The target is a bacterial envelope stress response protein of the Asp23/Gls24 family.

Target sequence: MNDTIAGNLHVANDVLADMVGNAALECYGVVGMAAPNAADGIAKILPASRLRRGVVVTTTEVGVHVELYVVIEYGTNINTVSQNLVDQVTFALSEYARVPLDGVEVHVQGVKVRK

Starting minibinder sequence: SLDDIERQIRATIIQKNGVNSITFDIELRNKNGDRATARAVQERPGERPEVFIKAPSEMLELAREVFRETLRIMELN

Co-folded model of the target and the binder:
């Protein structure tokens, strides 16, 4: 079936990336978003105006696939943080864009240590 | 010395069918540019991860200790 029949609202992937980025920042243990590029040294936290650079949204036949690039706090349970991120992103996409999540990858680009 | 070691930690978590798999990567570098790396792969939560370490012989003992401590603190094992 052609999705143009149901498509009175098209949400640009940039808008979805902003929604996802903001949702991710609300999760416990997430310090900030980071760029996908691997750089030597400590991963840099993206400023609020560039959160979408830490999110890659790809449209699939079922919904959207999301890649998250984050910095998390050292000592947090990585399985728990990951599940909370998936839950929060799923909720945001469903609630605000009415788009199902097809799959998710969470890329921890760095870990922040308190002094 | 430990004070001269930089640690970079990365992870990739992929969720398929409600099951998370985790690849955990740790890199150590000293000021001379020597590096040691570890990759831990946990295919399902609660399973023992498969761990691969690559390090110069001079760093190997230190690297093993740092990697074990890091994996323990991040609650992978």
């Amino acid at each position: 079936m052609n999705d143009t029949i149901a498509g009175n609202l098209h949400v640009a992937n940039d808008v979805l990336a902003d929604m996802v980025g903001n949702a991710a920042l609300e999760c416990y243990g997430v310090v900030g978003m980071a760029a996908p590029n691997a750089a030597d040294g400590i991963a840099k936290i993206l400023p609020a105006s560039r959160l979408r650079r830490g999110v890659v949204v790809t449209t699939t036949e079922v919904g959207v696939h999301v890649e998250l690039y984050v910095v998390i706090e050292y000592g947090t349970n990585i399985n728990t943080v990951s599940q909370n991120l998936v839950d929060q992103v799923t909720f945001a996409l469903s609630e605000y864009a009415r788009v199902p999540l097809d799959g998710v990858e969470v890329h921890v680009q760095g870990v922040k240590v308190r002094k | 010395s430990l004070d001269d070691i930089e640690r970079q930690i990365r992870a990739t978590i992929i969720q398929k069918n409600g099951v998370n798999s985790i690849t955990f990567d740790i890199e150590l570098r000293n000021k001379n540019g020597d590096r040691a790396t570890a990759r831990a792969v946990q295919e399902r939560p609660g399973e023992r991860p498969e761990v691969f370490i690559k390090a110069p012989s001079e760093m190997l003992e230190l690297a093993r200790e740092v990697f074990r401590e890091t994996l323990r603190i991040m609650e992978l094992n």

All structures and binding outcomes described here are computed predictions, and none comes from an experiment.

The first variant, R10S+T70L, alters the binder's first strand, where R10 hydrogen-bonds to the backbone of target A39 and rests against Q109, and its helix, where T70 grazes target Y74. The predicted outcome is a loss of binding. The variant cannot be placed reliably on the target, so neither replacement can be singled out. The starting design remains the parent sequence, the best design so far, from which each variant is made.

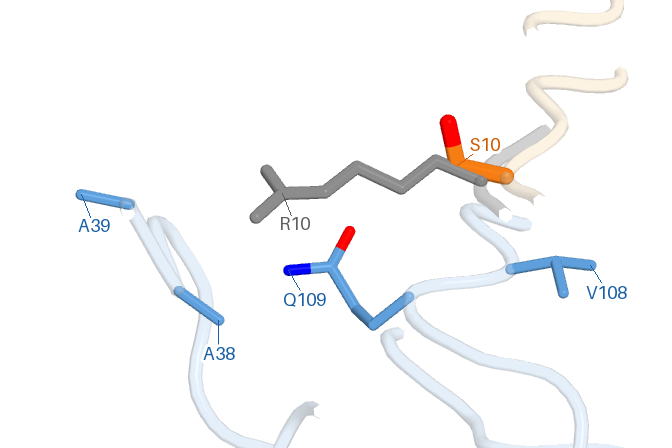
R10S near target A39 and Q109, with the old side chain in gray, the new one in orange and target residues in blue. In every panel, a dashed line is a polar contact in that particular model; the description keeps to bonds found in a majority of the models.

I13Q replaces a first-strand isoleucine that contacts target I78, S82 and V106. Bearing this replacement, the binder is predicted to bind with about the same strength, and the parent sequence stands. Q13 keeps the backbone pairing with V106 and hydrogen-bonds to target S82 and Q83, so polar gains may offset the lost hydrophobic packing.

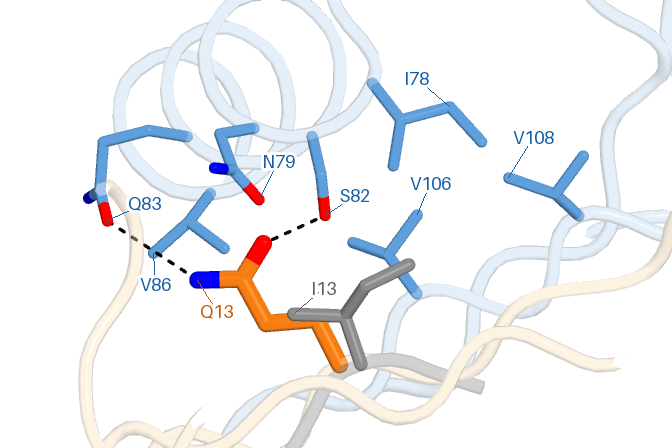
I13Q among target I78, S82, Q83 and V106.

T12L changes the neighboring threonine, which lies against target H107 and hydrogen-bonds to it. It leaves the modelled hold on the target far looser and is discarded. No reliable bound arrangement emerges, although leucine's lack of a hydroxyl to offer the histidine is a plausible cause.

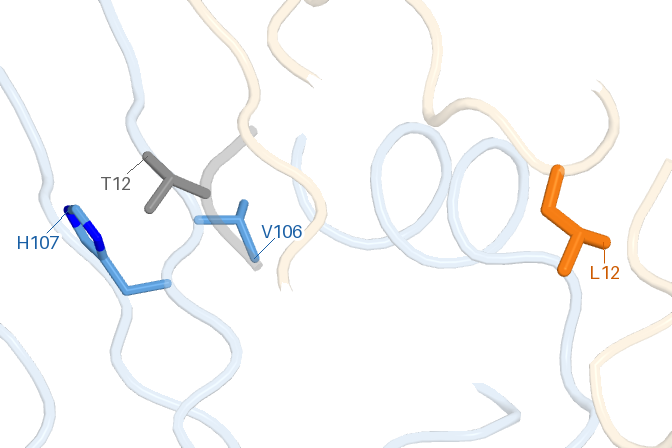
T12L laid onto the parent's pose, beside target V106 and H107.

I13F returns to the isoleucine that touches target I78, S82 and V106. Predicted engagement of the target intensifies, and this variant becomes the parent sequence. F13 retains the backbone pairing and the S82 contact and reaches target V86, which binder Q15 relinquishes, while binder M74 gains target I78. The larger aromatic side chain probably covers the face of the target helix more fully.

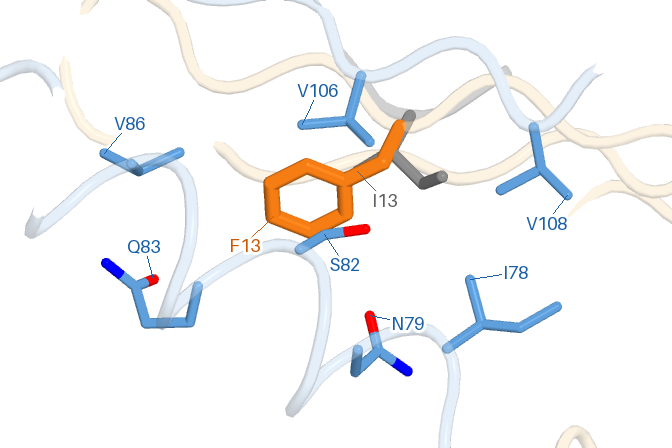
I13F among target I78, S82, V86 and V106.

F13L+I73V replaces that ring, which lies on target S82 and V86, together with a helix residue that contacts target Y74. Following these replacements, the binder is expected to bind less tightly, and neither is kept. L13 touches target S82 and V106 but not V86, whereas V73 keeps Y74 and adds target G75. Loss of the ring is a likely cause, though the pair does not isolate it.

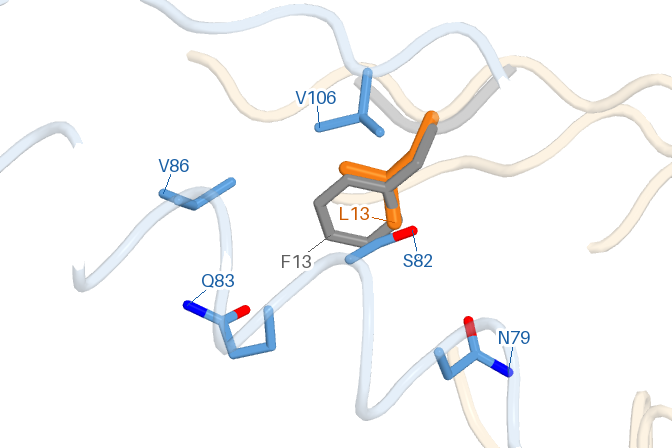
F13L beside target S82, V86 and V106.

In R10L+M74L, the outgoing arginine rests on target Q109, and the methionine, in the binder's helix, touches target Y74, I78 and V111. The computed outcome is weaker binding, so the parent sequence stays. L10 still meets Q109, but L74 retains only I78. Branched leucine may lack the reach of methionine, although removing the arginine could also matter.

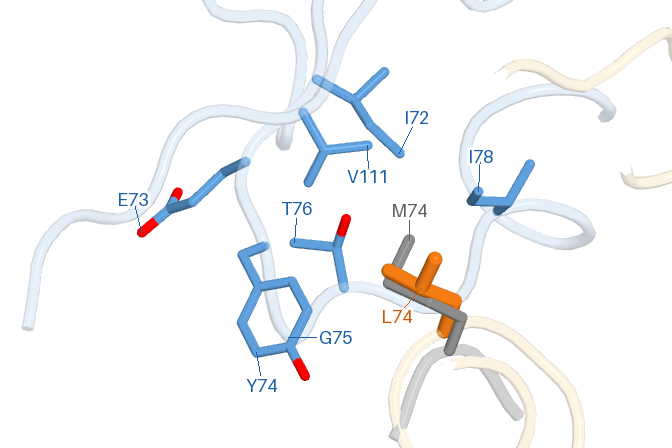
M74L with target I72, Y74, I78 and V111.

E75G removes a side chain in the binder's terminal loop that contacts and hydrogen-bonds to target N77. With glycine here, the binder is predicted to bind far more strongly, and E75G joins I13F in the parent sequence. G75 only brushes target N77 and N79, but binder L76 now settles on target I78 as binder F24 and M74 cease to pack there. Glycine's backbone freedom may let the tail seat this leucine, a benefit that would outweigh the lost hydrogen bond.

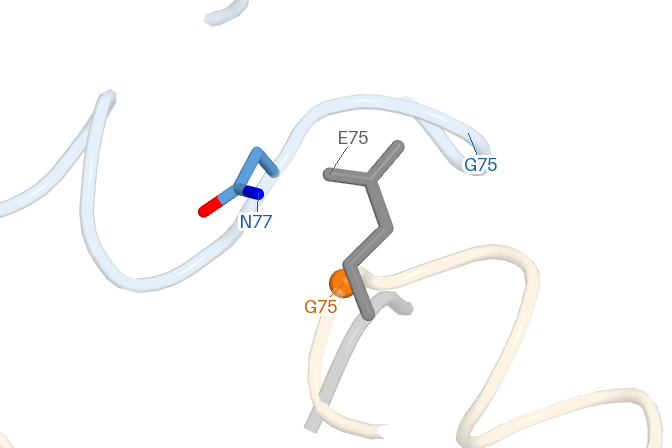
E75G beside target G75 and N77.

I14V+L76F alters a first-strand residue lying against target E105 and the loop leucine on target I78. The pair loosens the predicted hold and is set aside. V14 still touches E105, but F76 leaves I78 and merely skims target N79, while binder M74 loses target V111. These shifts suggest that the trouble lies in the tail, without clearing I14V.

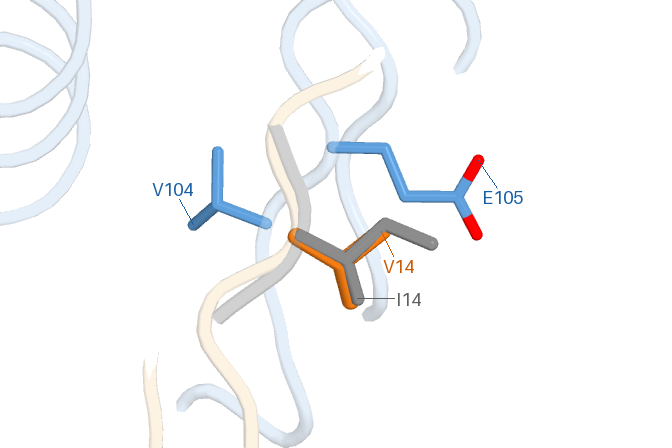
I14V beside target V104 and E105.

N20I changes a second-strand residue in marginal contact with target Q83. Modelled engagement wanes, and the parent sequence is retained. I20 is just as peripheral, but binder Q15 loses its hydrogen bond to Q83 and binder M74 loses target V111, despite some new packing elsewhere. A hydrophobic group here may disturb its polar neighbors while burying little surface itself.

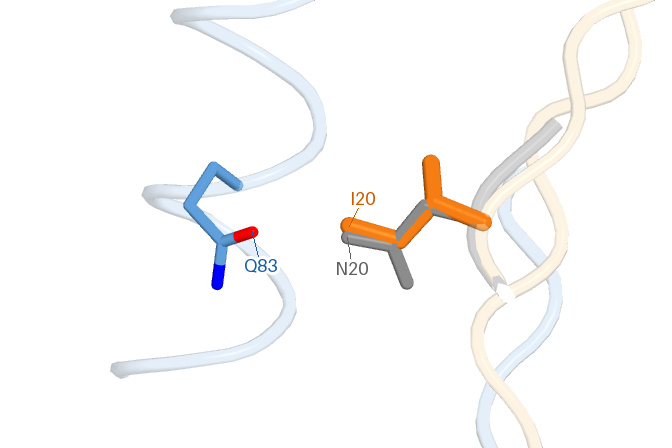
N20I near target Q83.

I73S+M74L replaces adjacent helix residues: I73 contacts target Y74 and G75, and M74 lies against target I72, Y74 and V111. After this change the binder is expected to bind far less tightly, and the pair is dropped. S73 hydrogen-bonds to Y74, while L74 packs against target I78 and V111 but loses I72 and Y74. Binder R7 and I9 also lose their packing against Y74, and binder L76 leaves I78. The whole hydrophobic cluster appears to loosen, though the share of each replacement is unknown.

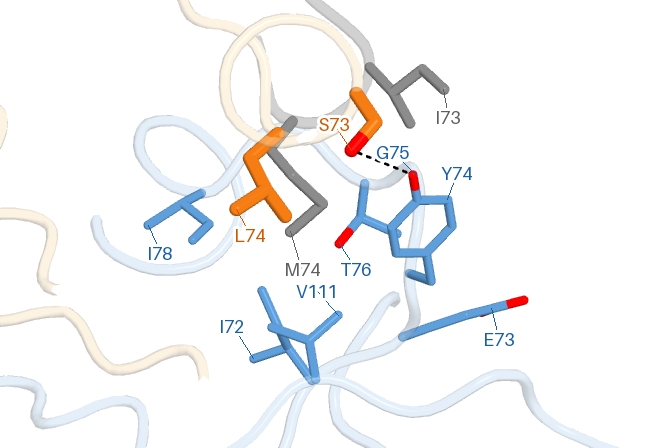
I73S+M74L with target I72, Y74, G75, I78 and V111.

A11L enlarges a first-strand alanine that touches target I78 and V108 and pairs with the V108 backbone. The outcome is a large predicted loss of binding, so alanine stays. L11 keeps these contacts, but along the strand binder R7, R10 and K16 lose interactions with target Y74, G41 and G103, respectively. The extra bulk probably wedges the strand out of position.

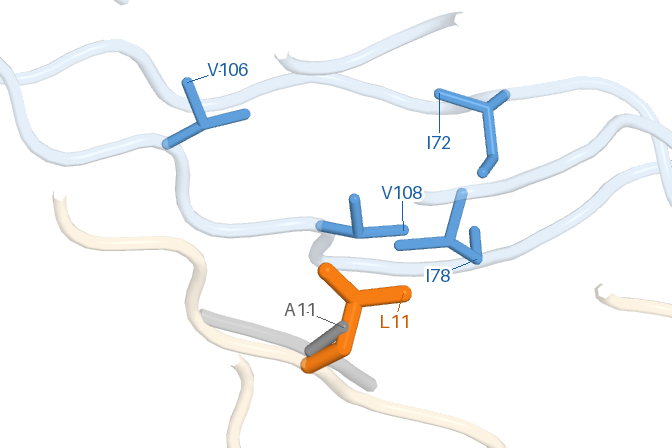
A11L among target I72, I78, V106 and V108.

L76F, now on its own, replaces the loop leucine resting on target I78. Bearing it, the binder binds less strongly in the prediction, and it is not adopted. F76 does contact I78 this time, but binder M74 again loses target V111, suggesting that the ring fits only at the expense of the nearby methionine.

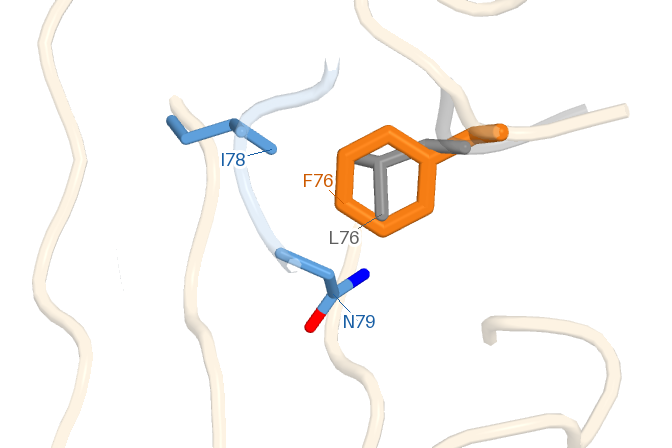
L76F beside target I78 and N79.

L76A instead shortens the same leucine on target I78. It leaves the computed hold far looser, and leucine is retained. A76 makes no lasting contact with the target, and binder Q15 loses its hydrogen bond to target Q83. Binder F24 and M74 move onto I78, but apparently cannot stand in for the leucine.

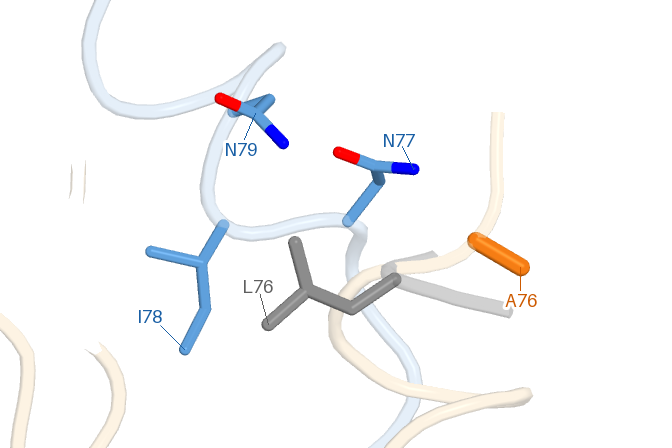
L76A beside target N77, I78 and N79.

T12F puts an aromatic ring in place of the threonine that hydrogen-bonds to target H107. Predicted engagement falls sharply, and the parent sequence stands. As with T12L, no dependable complex is obtained. Both results fit a need for a small polar residue, but they do not separate the lost hydroxyl from the added bulk.

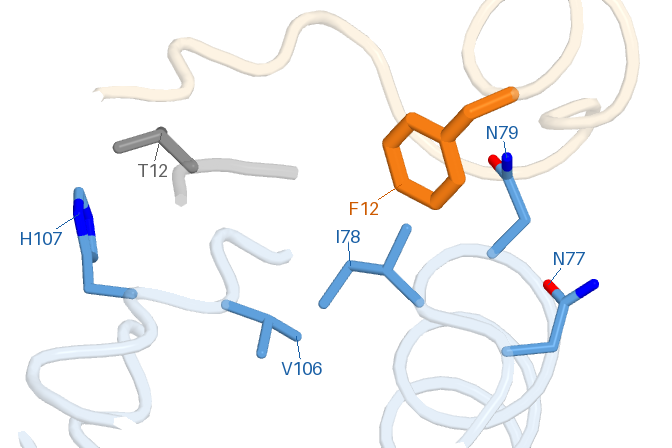
T12F laid onto the parent's pose, with target I78, V106 and H107.

N20S+I73E changes the asparagine at the fringe of target Q83 and the isoleucine on target Y74 and G75. Following these replacements, the binder is expected to bind more tightly, and both enter the parent sequence. S20 has no persistent target contact, E73 still lies against Y74, and binder K16 gains target D102. These contacts do not clearly explain the gain, and neither replacement can be credited alone.

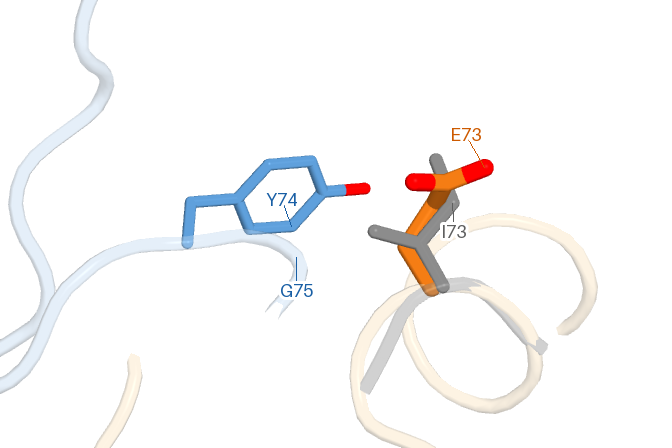
I73E beside target Y74 and G75.

I14M replaces the first-strand isoleucine that leans on target E105. The outcome is no real change in predicted binding, so isoleucine stays. M14 makes the same contact, which suggests that packing against this glutamate depends little on side-chain shape.

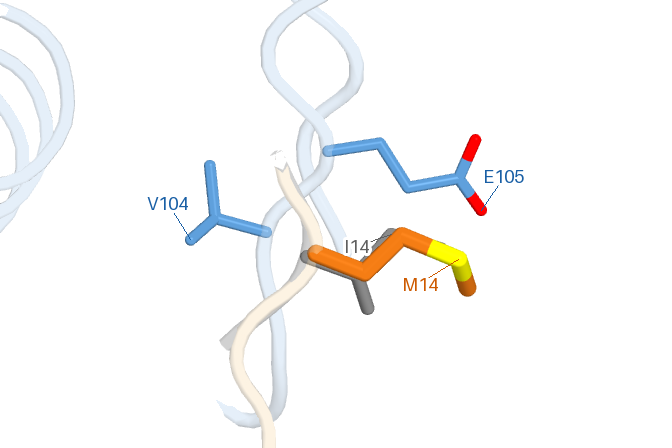
I14M beside target V104 and E105.

Q15M alters a glutamine that hydrogen-bonds to target Q83 and pairs with the backbone of target V104. With methionine, the binder is modelled to bind about as strongly, and the parent sequence is unchanged. M15 keeps the pairing and trades the Q83 bond for contact with target V86, while binder K16 loses target D102 and G103. The gain and the losses seem to cancel.

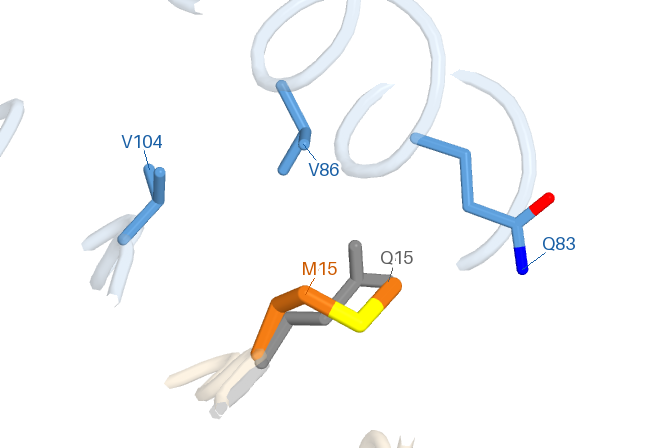
Q15M with target Q83, V86 and V104.

The best design of the series carries I13F+N20S+I73E+E75G. Its predicted binding is far better than that of the starting design, and its interface is modelled with confidence.

Final sequence: SLDDIERQIRATFIQKNGVSSITFDIELRNKNGDRATARAVQERPGERPEVFIKAPSEMLELAREVFRETLREMGLN

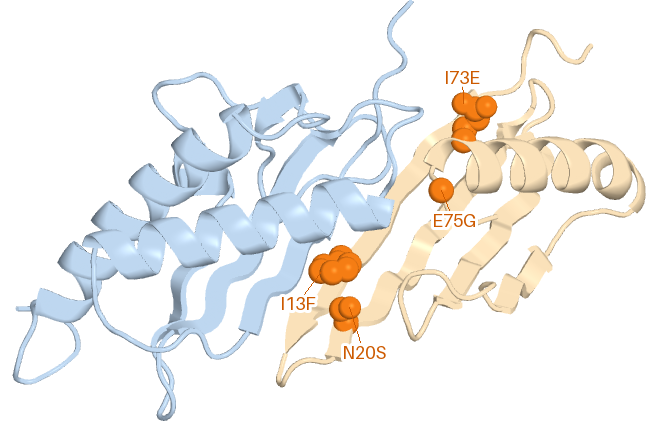
The final complex, with the target in pale blue, the binder in pale orange and side chains that differ from the start as orange spheres.

The predictions favor a binder whose first strand pairs, through the backbone of positions 11, 13 and 15, with target V108, V106 and V104. Along this strand they prefer a small residue at 11, threonine at 12 facing target H107, and an aromatic ring at 13 against target S82 and V86, while 14 and 15 each tolerate methionine. They also favor a second anchor near the binder's C terminus, with glycine at 75 and leucine at 76 on target I78. Methionine at 74, spanning target I72, Y74 and V111, appears to belong to this anchor, although it is only ever replaced alongside another residue. Serine at 20 and glutamate at 73 are likewise supported only as a pair. The predictions disfavor bulk at binder position 11, large hydrophobic side chains at 12, isoleucine at 20, and either a ring or a very short side chain at 76.